# Side-chain replacements in a nanobody against an Acinetobacter SinR family protein

The target was a SinR family protein from Acinetobacter, or possibly one domain of it: MANYLISYDLIGDKDYEKLFEAIKSIANGYSRPLKSVWIIGHKGEASDIVNALSRYIDNNDKLFVTLVTKDTSWTKTLKDSTREWLKKYIWL

The starting binder was a nanobody (VHH) of 123 residues: QVQLQESGGGLVQPGGSLRLSCAASGFTFSDYTMNWVRQAPGEGREWVSSIDDEDGKPYYADSVKGRFTIARDNVKNTLYLLMDSLKSDDTAVYYCARSIFPPPGRVDVIESWGQGTQVTVSS

Computed backbone of the complex, before any changes:
Amino acid sequence: MANYLISYDLIGDKDYEKLFEAIKSIANGYSRPLKSVWIIGHKGEASDIVNALSRYIDNNDKLFVTLVTKDTSWTKTLKDSTREWLKKYIWL
Amino acid sequence: QVQLQESGGGLVQPGGSLRLSCAASGFTFSDYTMNWVRQAPGEGREWVSSIDDEDGKPYYADSVKGRFTIARDNVKNTLYLLMDSLKSDDTAVYYCARSIFPPPGRVDVIESWGQGTQVTVSS
């Protein structure tokens, strides 16, 4: 079990609701600190996440996944719940 | 300082309806996933429904899907559960709960609960 950052550029005008639901469904715990950034717990590798999500994006869309470490920081302007989640599940 | 106050419970006949409310204070209500959890006598706590803070999407346990409706009012800091087509198996204390865990709700990680409101479905 590791924590992964998922980031994307969604270029098309597609309804990306299915992508967002897919992220939630594959996650073992998730947070969405930015509109285009999620952090999820996941048992597999970053490539497994890319493969699982690829069917929900267009050819022009960009998807990037990387491992998250405890050396993670944020501004105080994130939602209270998001900052609480990050402290609990990323820093500890 | 976190306060969650449930209301709207009572005695109802099978097939009846109830609307539960939860008044929230002491935190930024709109920032958190909100949940309904119930506990029948002698049973463990059972997740009922959640509503996402990000997009307001509702989620339901299979046992209540199609009969219950969760809603939130971020202006009034109030969570609702509209319960229709009630059955005897719905008899329980219903708790309003906030979480940092997104839906579907994980009962074991919820740290903030109300005192509960009794719902009794009896003929």

The site on the target included the helical residues E17, E21 and K24, the strand residues G29 and Y30, the loop residues R32 and K79, and a helical surface formed by D80, S81, E84, W85, K88 and Y89. Numbering runs sequentially along each chain and follows no antibody scheme.

Nothing was assayed: all structures and effects on binding were computed. Each variant was made from, and compared with, the best design so far, called the parent sequence.

## D31->W/K57->P

The modeled complex suggested that D31->W/K57->P greatly loosened binding relative to the starting sequence. In CDR1, D31 had rested against target K79 and D80 and hydrogen-bonded to the D80 backbone, while its own backbone bonded to target S81. In CDR2, K57 had formed salt bridges with target E17 and E21. The variant could not be placed reliably, so its contacts were unknown. Tryptophan may have crowded the site, and proline both removed a charge and restricted the backbone.

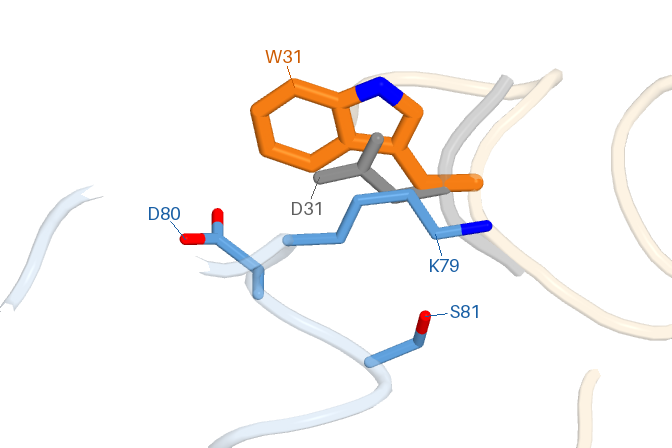
D31->W is shown with the old side chain in gray, the new one in orange, and target K79, D80 and S81 in blue. Only one of the repeated predictions is pictured each time, with dashes for its possible hydrogen bonds; only those that persist from model to model count as bonds in the text.

## D31->M/Y32->K

With D31->M/Y32->K, predicted binding deteriorated sharply. The ring of Y32 in CDR1 had lain against target D80 and S81, and the residue had hydrogen-bonded to target E84. No dependable binding geometry emerged for the variant. Lysine might seem suited to this acidic surface, but a flexible cation probably could not stand in for a flat ring, although methionine may have shared the blame.

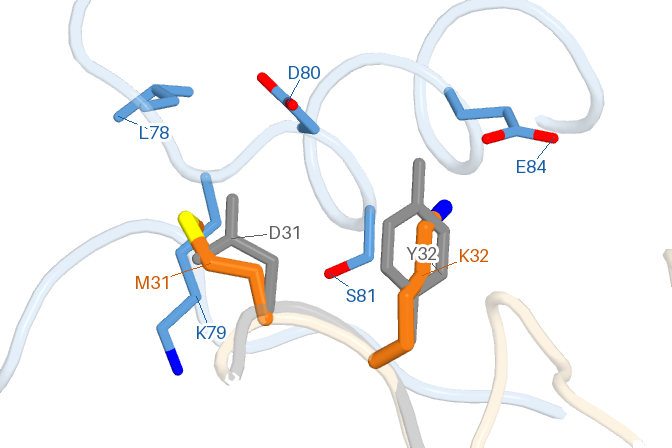
D31->M/Y32->K is overlaid on the earlier design's pose, beside target K79, D80, S81 and E84.

## Y59->F/F101->Y

In the prediction, Y59->F/F101->Y seemed unfavorable to binding. Y59 in CDR2 had hydrogen-bonded to target E21 and K24, and F101 in CDR3 had nestled against target G29 and Y89. In effect, a hydroxyl moved from one ring to the other. The variant's placement was uncertain, but either losing a bonding group or adding one where it might be buried could account for the decline.

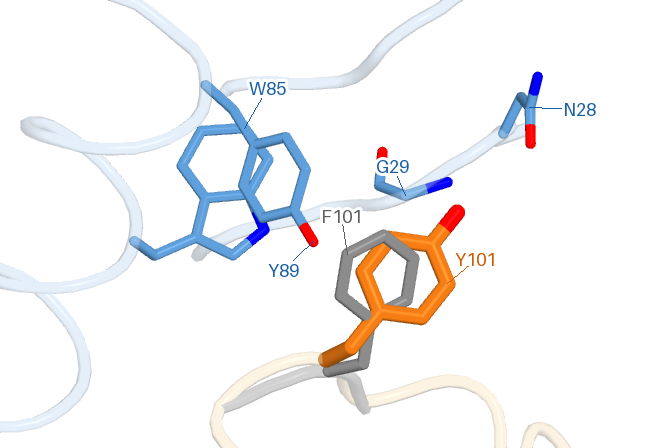
F101->Y is shown with target N28, G29, W85 and Y89.

## Y32->H/I100->M

For Y32->H/I100->M, computed binding was lower. I100 in CDR3 had fitted against target S81, E84 and W85, next to the patch occupied by binder Y32. The new contacts could not be established. Histidine may have been too short to preserve the hydrogen bond to target E84, and methionine, being more flexible than isoleucine, may have cost more to immobilize.

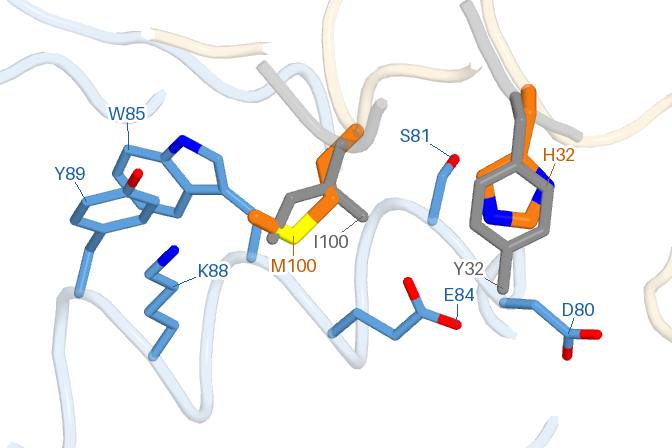
Y32->H/I100->M is shown with target D80, S81, E84 and W85.

## D31->T/K57->Y

Under D31->T/K57->Y, the interface was expected to become much weaker. Threonine was a modest change in size beside target K79 and D80, but tyrosine could not reproduce the lysine's salt bridges to target E17 and E21. Lost charge pairing was thus a plausible cause, though the complex was too uncertain to confirm it.

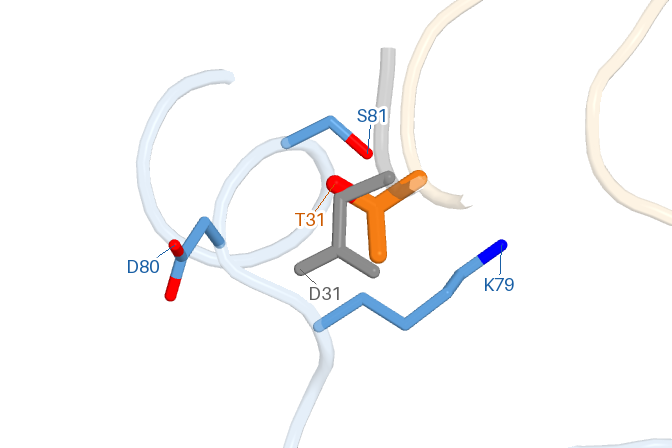
D31->T is shown with target K79, D80 and S81.

## I100->L/P103->L

The I100->L/P103->L variant was predicted to leave the nanobody about as able to bind as before. L100 covered target S81, E84 and W85 as isoleucine had, and binder F101 gained contact with target W85. Further along CDR3, P103 had only grazed target Y30, and L103 found no lasting partner. Position 100 apparently accepted either branched side chain. The starting design remained the parent sequence.

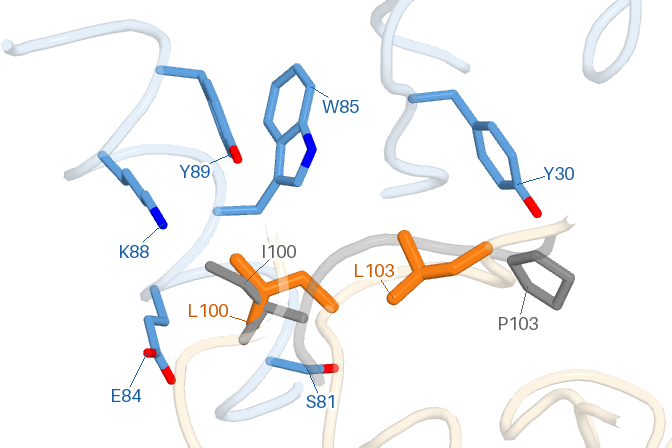
I100->L/P103->L is shown with target Y30, S81, E84 and W85.

## E54->R/F101->Q

Modeling suggested that E54->R/F101->Q loosened binding severely. E54 in CDR2 had leaned against target R32 and formed a salt bridge with target K79. The variant had no trustworthy orientation on the target. Arginine would presumably be repelled by those basic residues, while glutamine would offer a polar amide where target G29 and Y89 had met an aromatic ring.

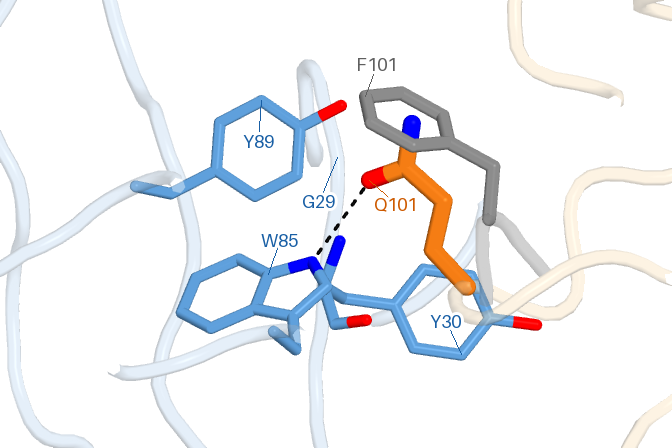
F101->Q is shown with target G29, Y30, W85 and Y89.

## D31->I/Y59->H

With D31->I/Y59->H, modeled binding deteriorated greatly relative to the parent sequence. Isoleucine put a branched hydrocarbon at a position that had faced the charged target residues K79 and D80. Histidine probably lacked the reach that had let tyrosine bond to target E21 and K24. Both explanations remained inferences, since the variant's contacts were unresolved.

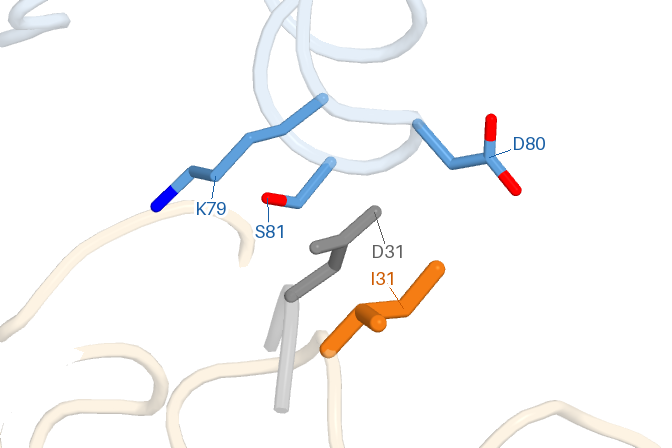
D31->I is shown with target K79, D80 and S81.

## I100->L/E111->V

Placed in the parent sequence, I100->L/E111->V seemed favorable to predicted binding, and both replacements were carried forward. L100 again lay against target S81, E84 and W85, and binder F101 again reached W85. E111 in CDR3 had formed a salt bridge with target K88 but also sat near the like charge of target E84. Valine merely brushed both.

Because I100->L had brought no clear gain alongside P103->L, E111->V was the likelier contributor, though it was never tried alone. Relieving a repulsion may have been worth more than keeping a salt bridge.

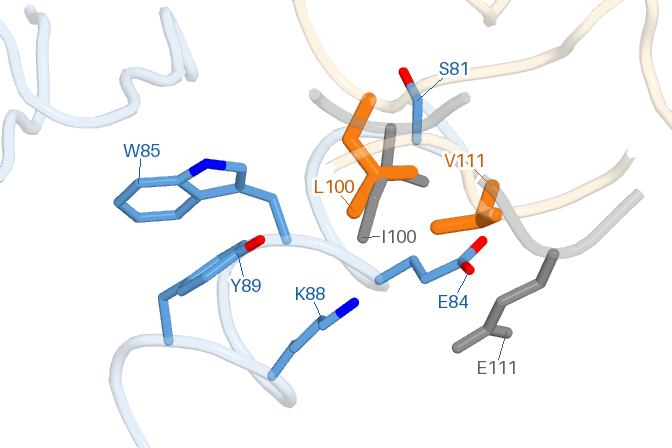
I100->L/E111->V is shown with target S81, E84, W85 and K88.

## E54->D/I110->F

For E54->D/I110->F, predicted binding was lower than that of the new parent sequence. There E54 formed salt bridges with target R32 and K79, and the shorter aspartate kept them. Position 110 in CDR3 had no persistent contact with the target before or after. The contacts therefore did not explain the loss.

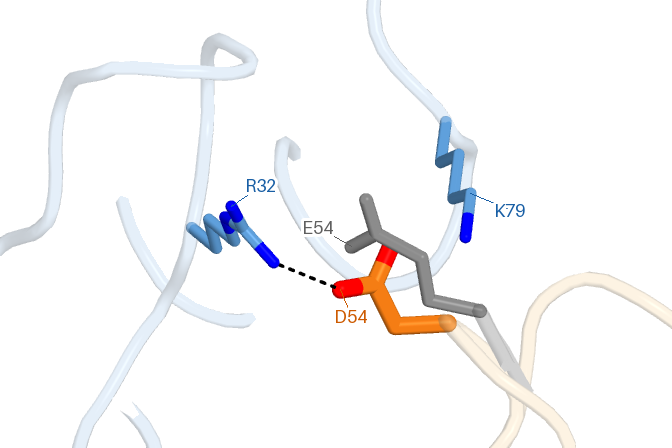
E54->D is shown with target R32 and K79.

## D55->E/P102->A

Under D55->E/P102->A, the interface was expected to become stronger, and this variant became the parent sequence. D55 in CDR2 had by then only a marginal contact with target K24, and E55 had no steady partner. In CDR3, P102 had rested on target Y30, whereas A102 hydrogen-bonded to it through the binder's backbone.

Unlike proline, alanine has a backbone NH and greater conformational freedom, both useful beside a target strand. The new bond was a plausible source of the gain, although the two replacements were not separated.

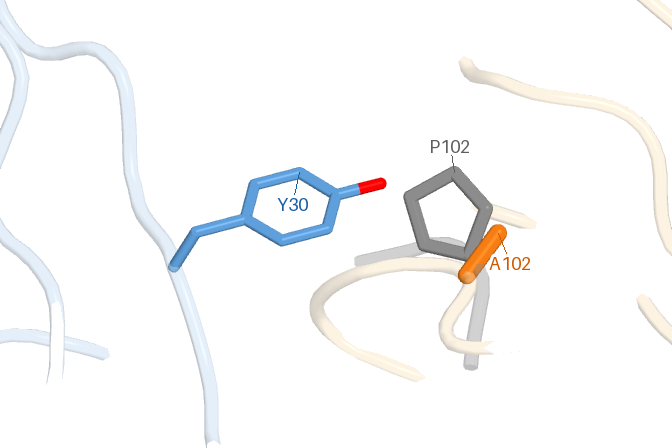
P102->A is shown with target Y30.

## P103->L/V109->N

The P103->L/V109->N variant was predicted to leave the nanobody better able to bind, and it was adopted as the parent sequence. Neither CDR3 position engaged the target consistently, before or after, and a hydrogen bond from binder R106 to target N28 was lost. The contacts offered no reason for the improvement; an effect on loop shape was only a possibility.

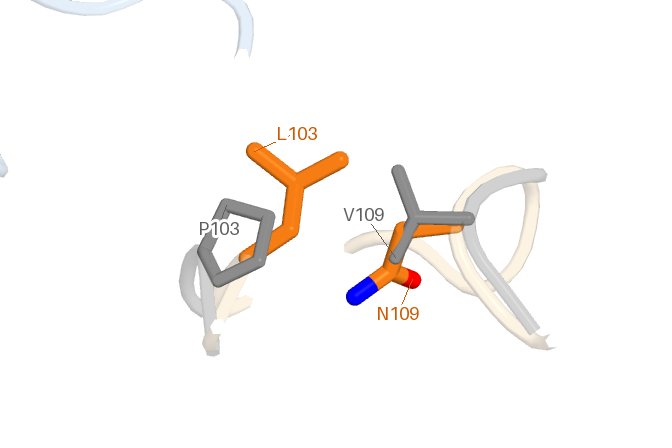
P103->L/V109->N is shown with no target residue near enough to be drawn.

## D31->E/E54->R

The modeled complex suggested that D31->E/E54->R greatly loosened binding. E31 preserved the hydrogen bonds to target D80 and S81 and stayed near the like charge of D80, though it no longer fitted closely against that residue. R54 gave up the salt bridge to target K79 and scarcely reached it, while binder L100 lost contact with target S81. Charge reversal was the most evident suspect, consistent with the earlier variant containing E54->R.

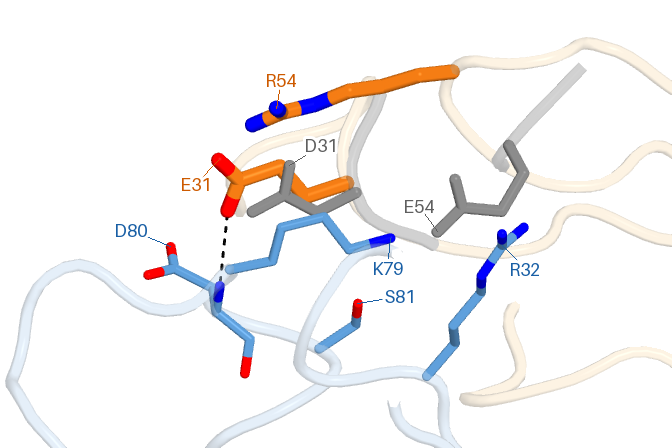
D31->E/E54->R is shown with target R32, K79, D80 and S81.

## Y32->D/D53->N

With Y32->D/D53->N, computed binding deteriorated steeply. D53 in CDR2 had formed a salt bridge with target K79, which neutral asparagine could not do. Aspartate at position 32 removed the ring and introduced a negative charge where target D80 and E84 had been neighbors. The variant's position was indeterminate, but both changes probably worsened the electrostatic match.

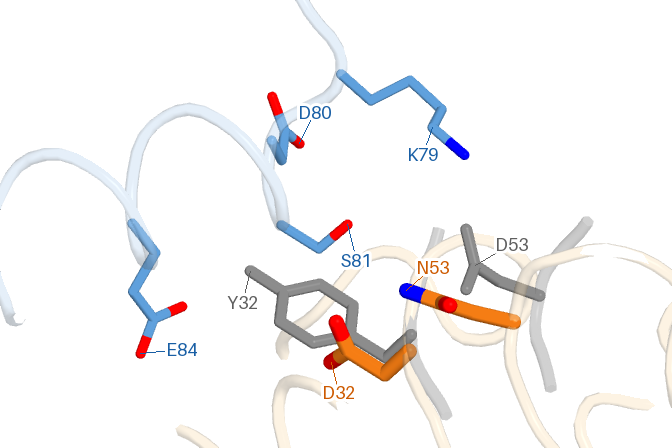
Y32->D/D53->N is shown with target K79, D80, S81 and E84.

## D31->H/F101->W

In the model, D31->H/F101->W seemed unfavorable to binding. H31 kept the packing and hydrogen bonds of aspartate while removing the like charge beside target D80. W101 met target G29, Y30, W85 and Y89, just as F101 did in the parent sequence. Nothing in these contacts accounted for the decline, although a larger side chain can touch the same neighbors and still fit them less well.

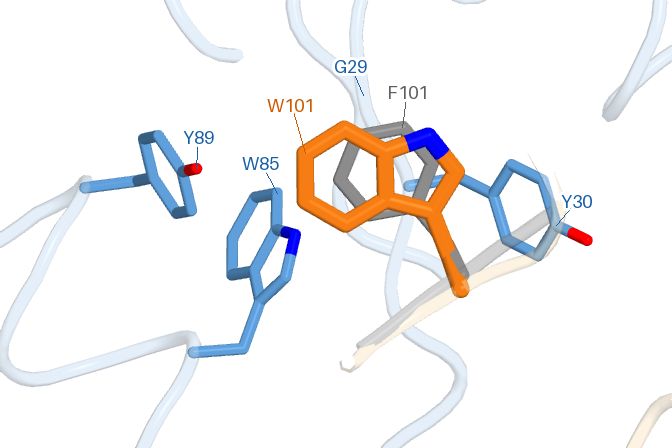
F101->W is shown with target G29, Y30, W85 and Y89.

## E54->D/F101->P

For E54->D/F101->P, predicted binding was far lower. No reliable complex was obtained. Proline could hardly cover the largely aromatic target surface that phenylalanine had occupied, and it may have distorted CDR3. Shortening E54, a partner of target K79, may also have contributed, as that replacement had accompanied a smaller loss earlier.

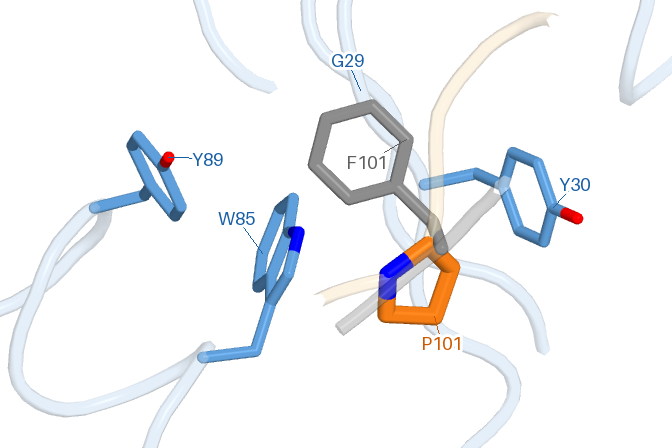
F101->P is shown with target G29, Y30, W85 and Y89.

## D53->N/R98->A

Under D53->N/R98->A, the interface was expected to become much weaker. N53 only skimmed target K79 and S81, where aspartate had formed a salt bridge with K79. In CDR3, R98 had paired with target E84, and alanine made no stable contact. Losing these ion pairs probably explained the result, but their separate shares were unknown.

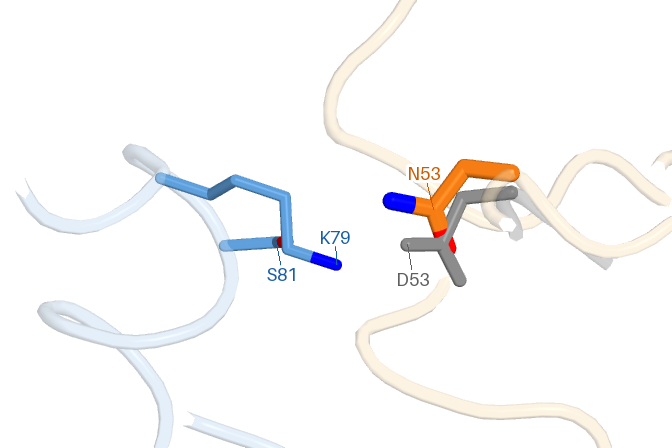
D53->N is shown with target K79 and S81.

## A102->P/V107->L

The A102->P/V107->L variant was predicted to leave the nanobody far less able to bind. Restoring proline exchanged the backbone hydrogen bond to target Y30 for simple packing, while position 107 in CDR3 had no regular target contact in either form. Binder R106 regained its hydrogen bond to target N28, but binder Y59 lost both its bond and its packing with target E21. The result supported a preference for alanine over proline at position 102, without excluding an effect of L107.

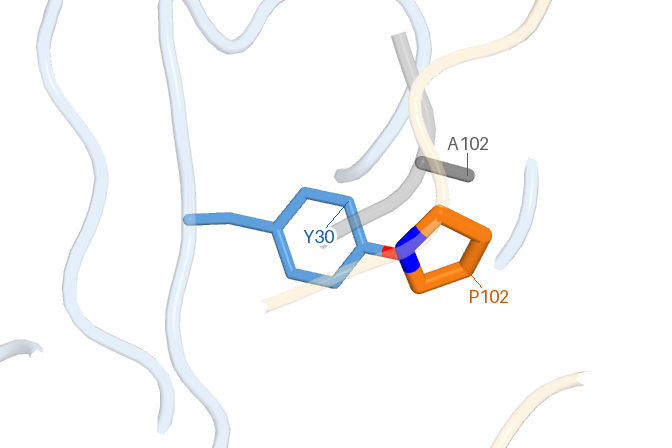
A102->P is shown with target Y30.

## The resulting design

The best design combined D55->E/I100->L/P102->A/P103->L/V109->N/E111->V. It was predicted to bind far better than the starting nanobody, with moderate confidence in the modeled interface.

Its sequence was: QVQLQESGGGLVQPGGSLRLSCAASGFTFSDYTMNWVRQAPGEGREWVSSIDDEEGKPYYADSVKGRFTIARDNVKNTLYLLMDSLKSDDTAVYYCARSLFALPGRVDNIVSWGQGTQVTVSS

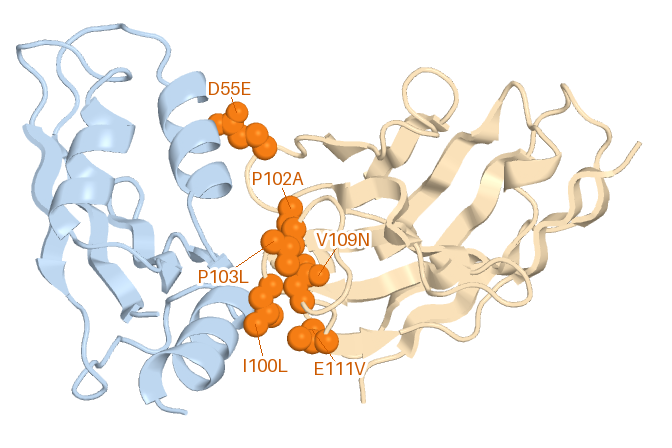
The whole final complex is shown with the target in pale blue, the binder in pale orange, and the side chains that differ from the start as orange spheres.

## What the target wants from a binder

The predictions favored a hydrophobic CDR3 patch supported by matched charges, although paired replacements left each position's role an inference. The patch consisted of a branched aliphatic residue at binder position 100, against target S81, E84 and W85, and phenylalanine at 101, against target G29, Y30, W85 and Y89. Beside it, alanine at 102 allowed a backbone hydrogen bond to target Y30.

Around this patch, the favored binder offered D53 and E54 to target K79, K57 to target E17, and R98 to target E84. Binder D52 paired with target K24 and binder T28 with target D80, but neither was varied. Tyrosines at 32 and 59 supplied packing and hydrogen bonds, and a neutral residue at 111 appeared preferable to an acid near target E84.

The predictions disfavored variants that reversed or removed the charges at binder positions 53, 54, 57 and 98, shortened E54, replaced Y32, Y59 or F101, or returned proline to 102. Every variant that replaced binder D31 also fared worse, so its closeness to target D80 was not sufficient reason to change it.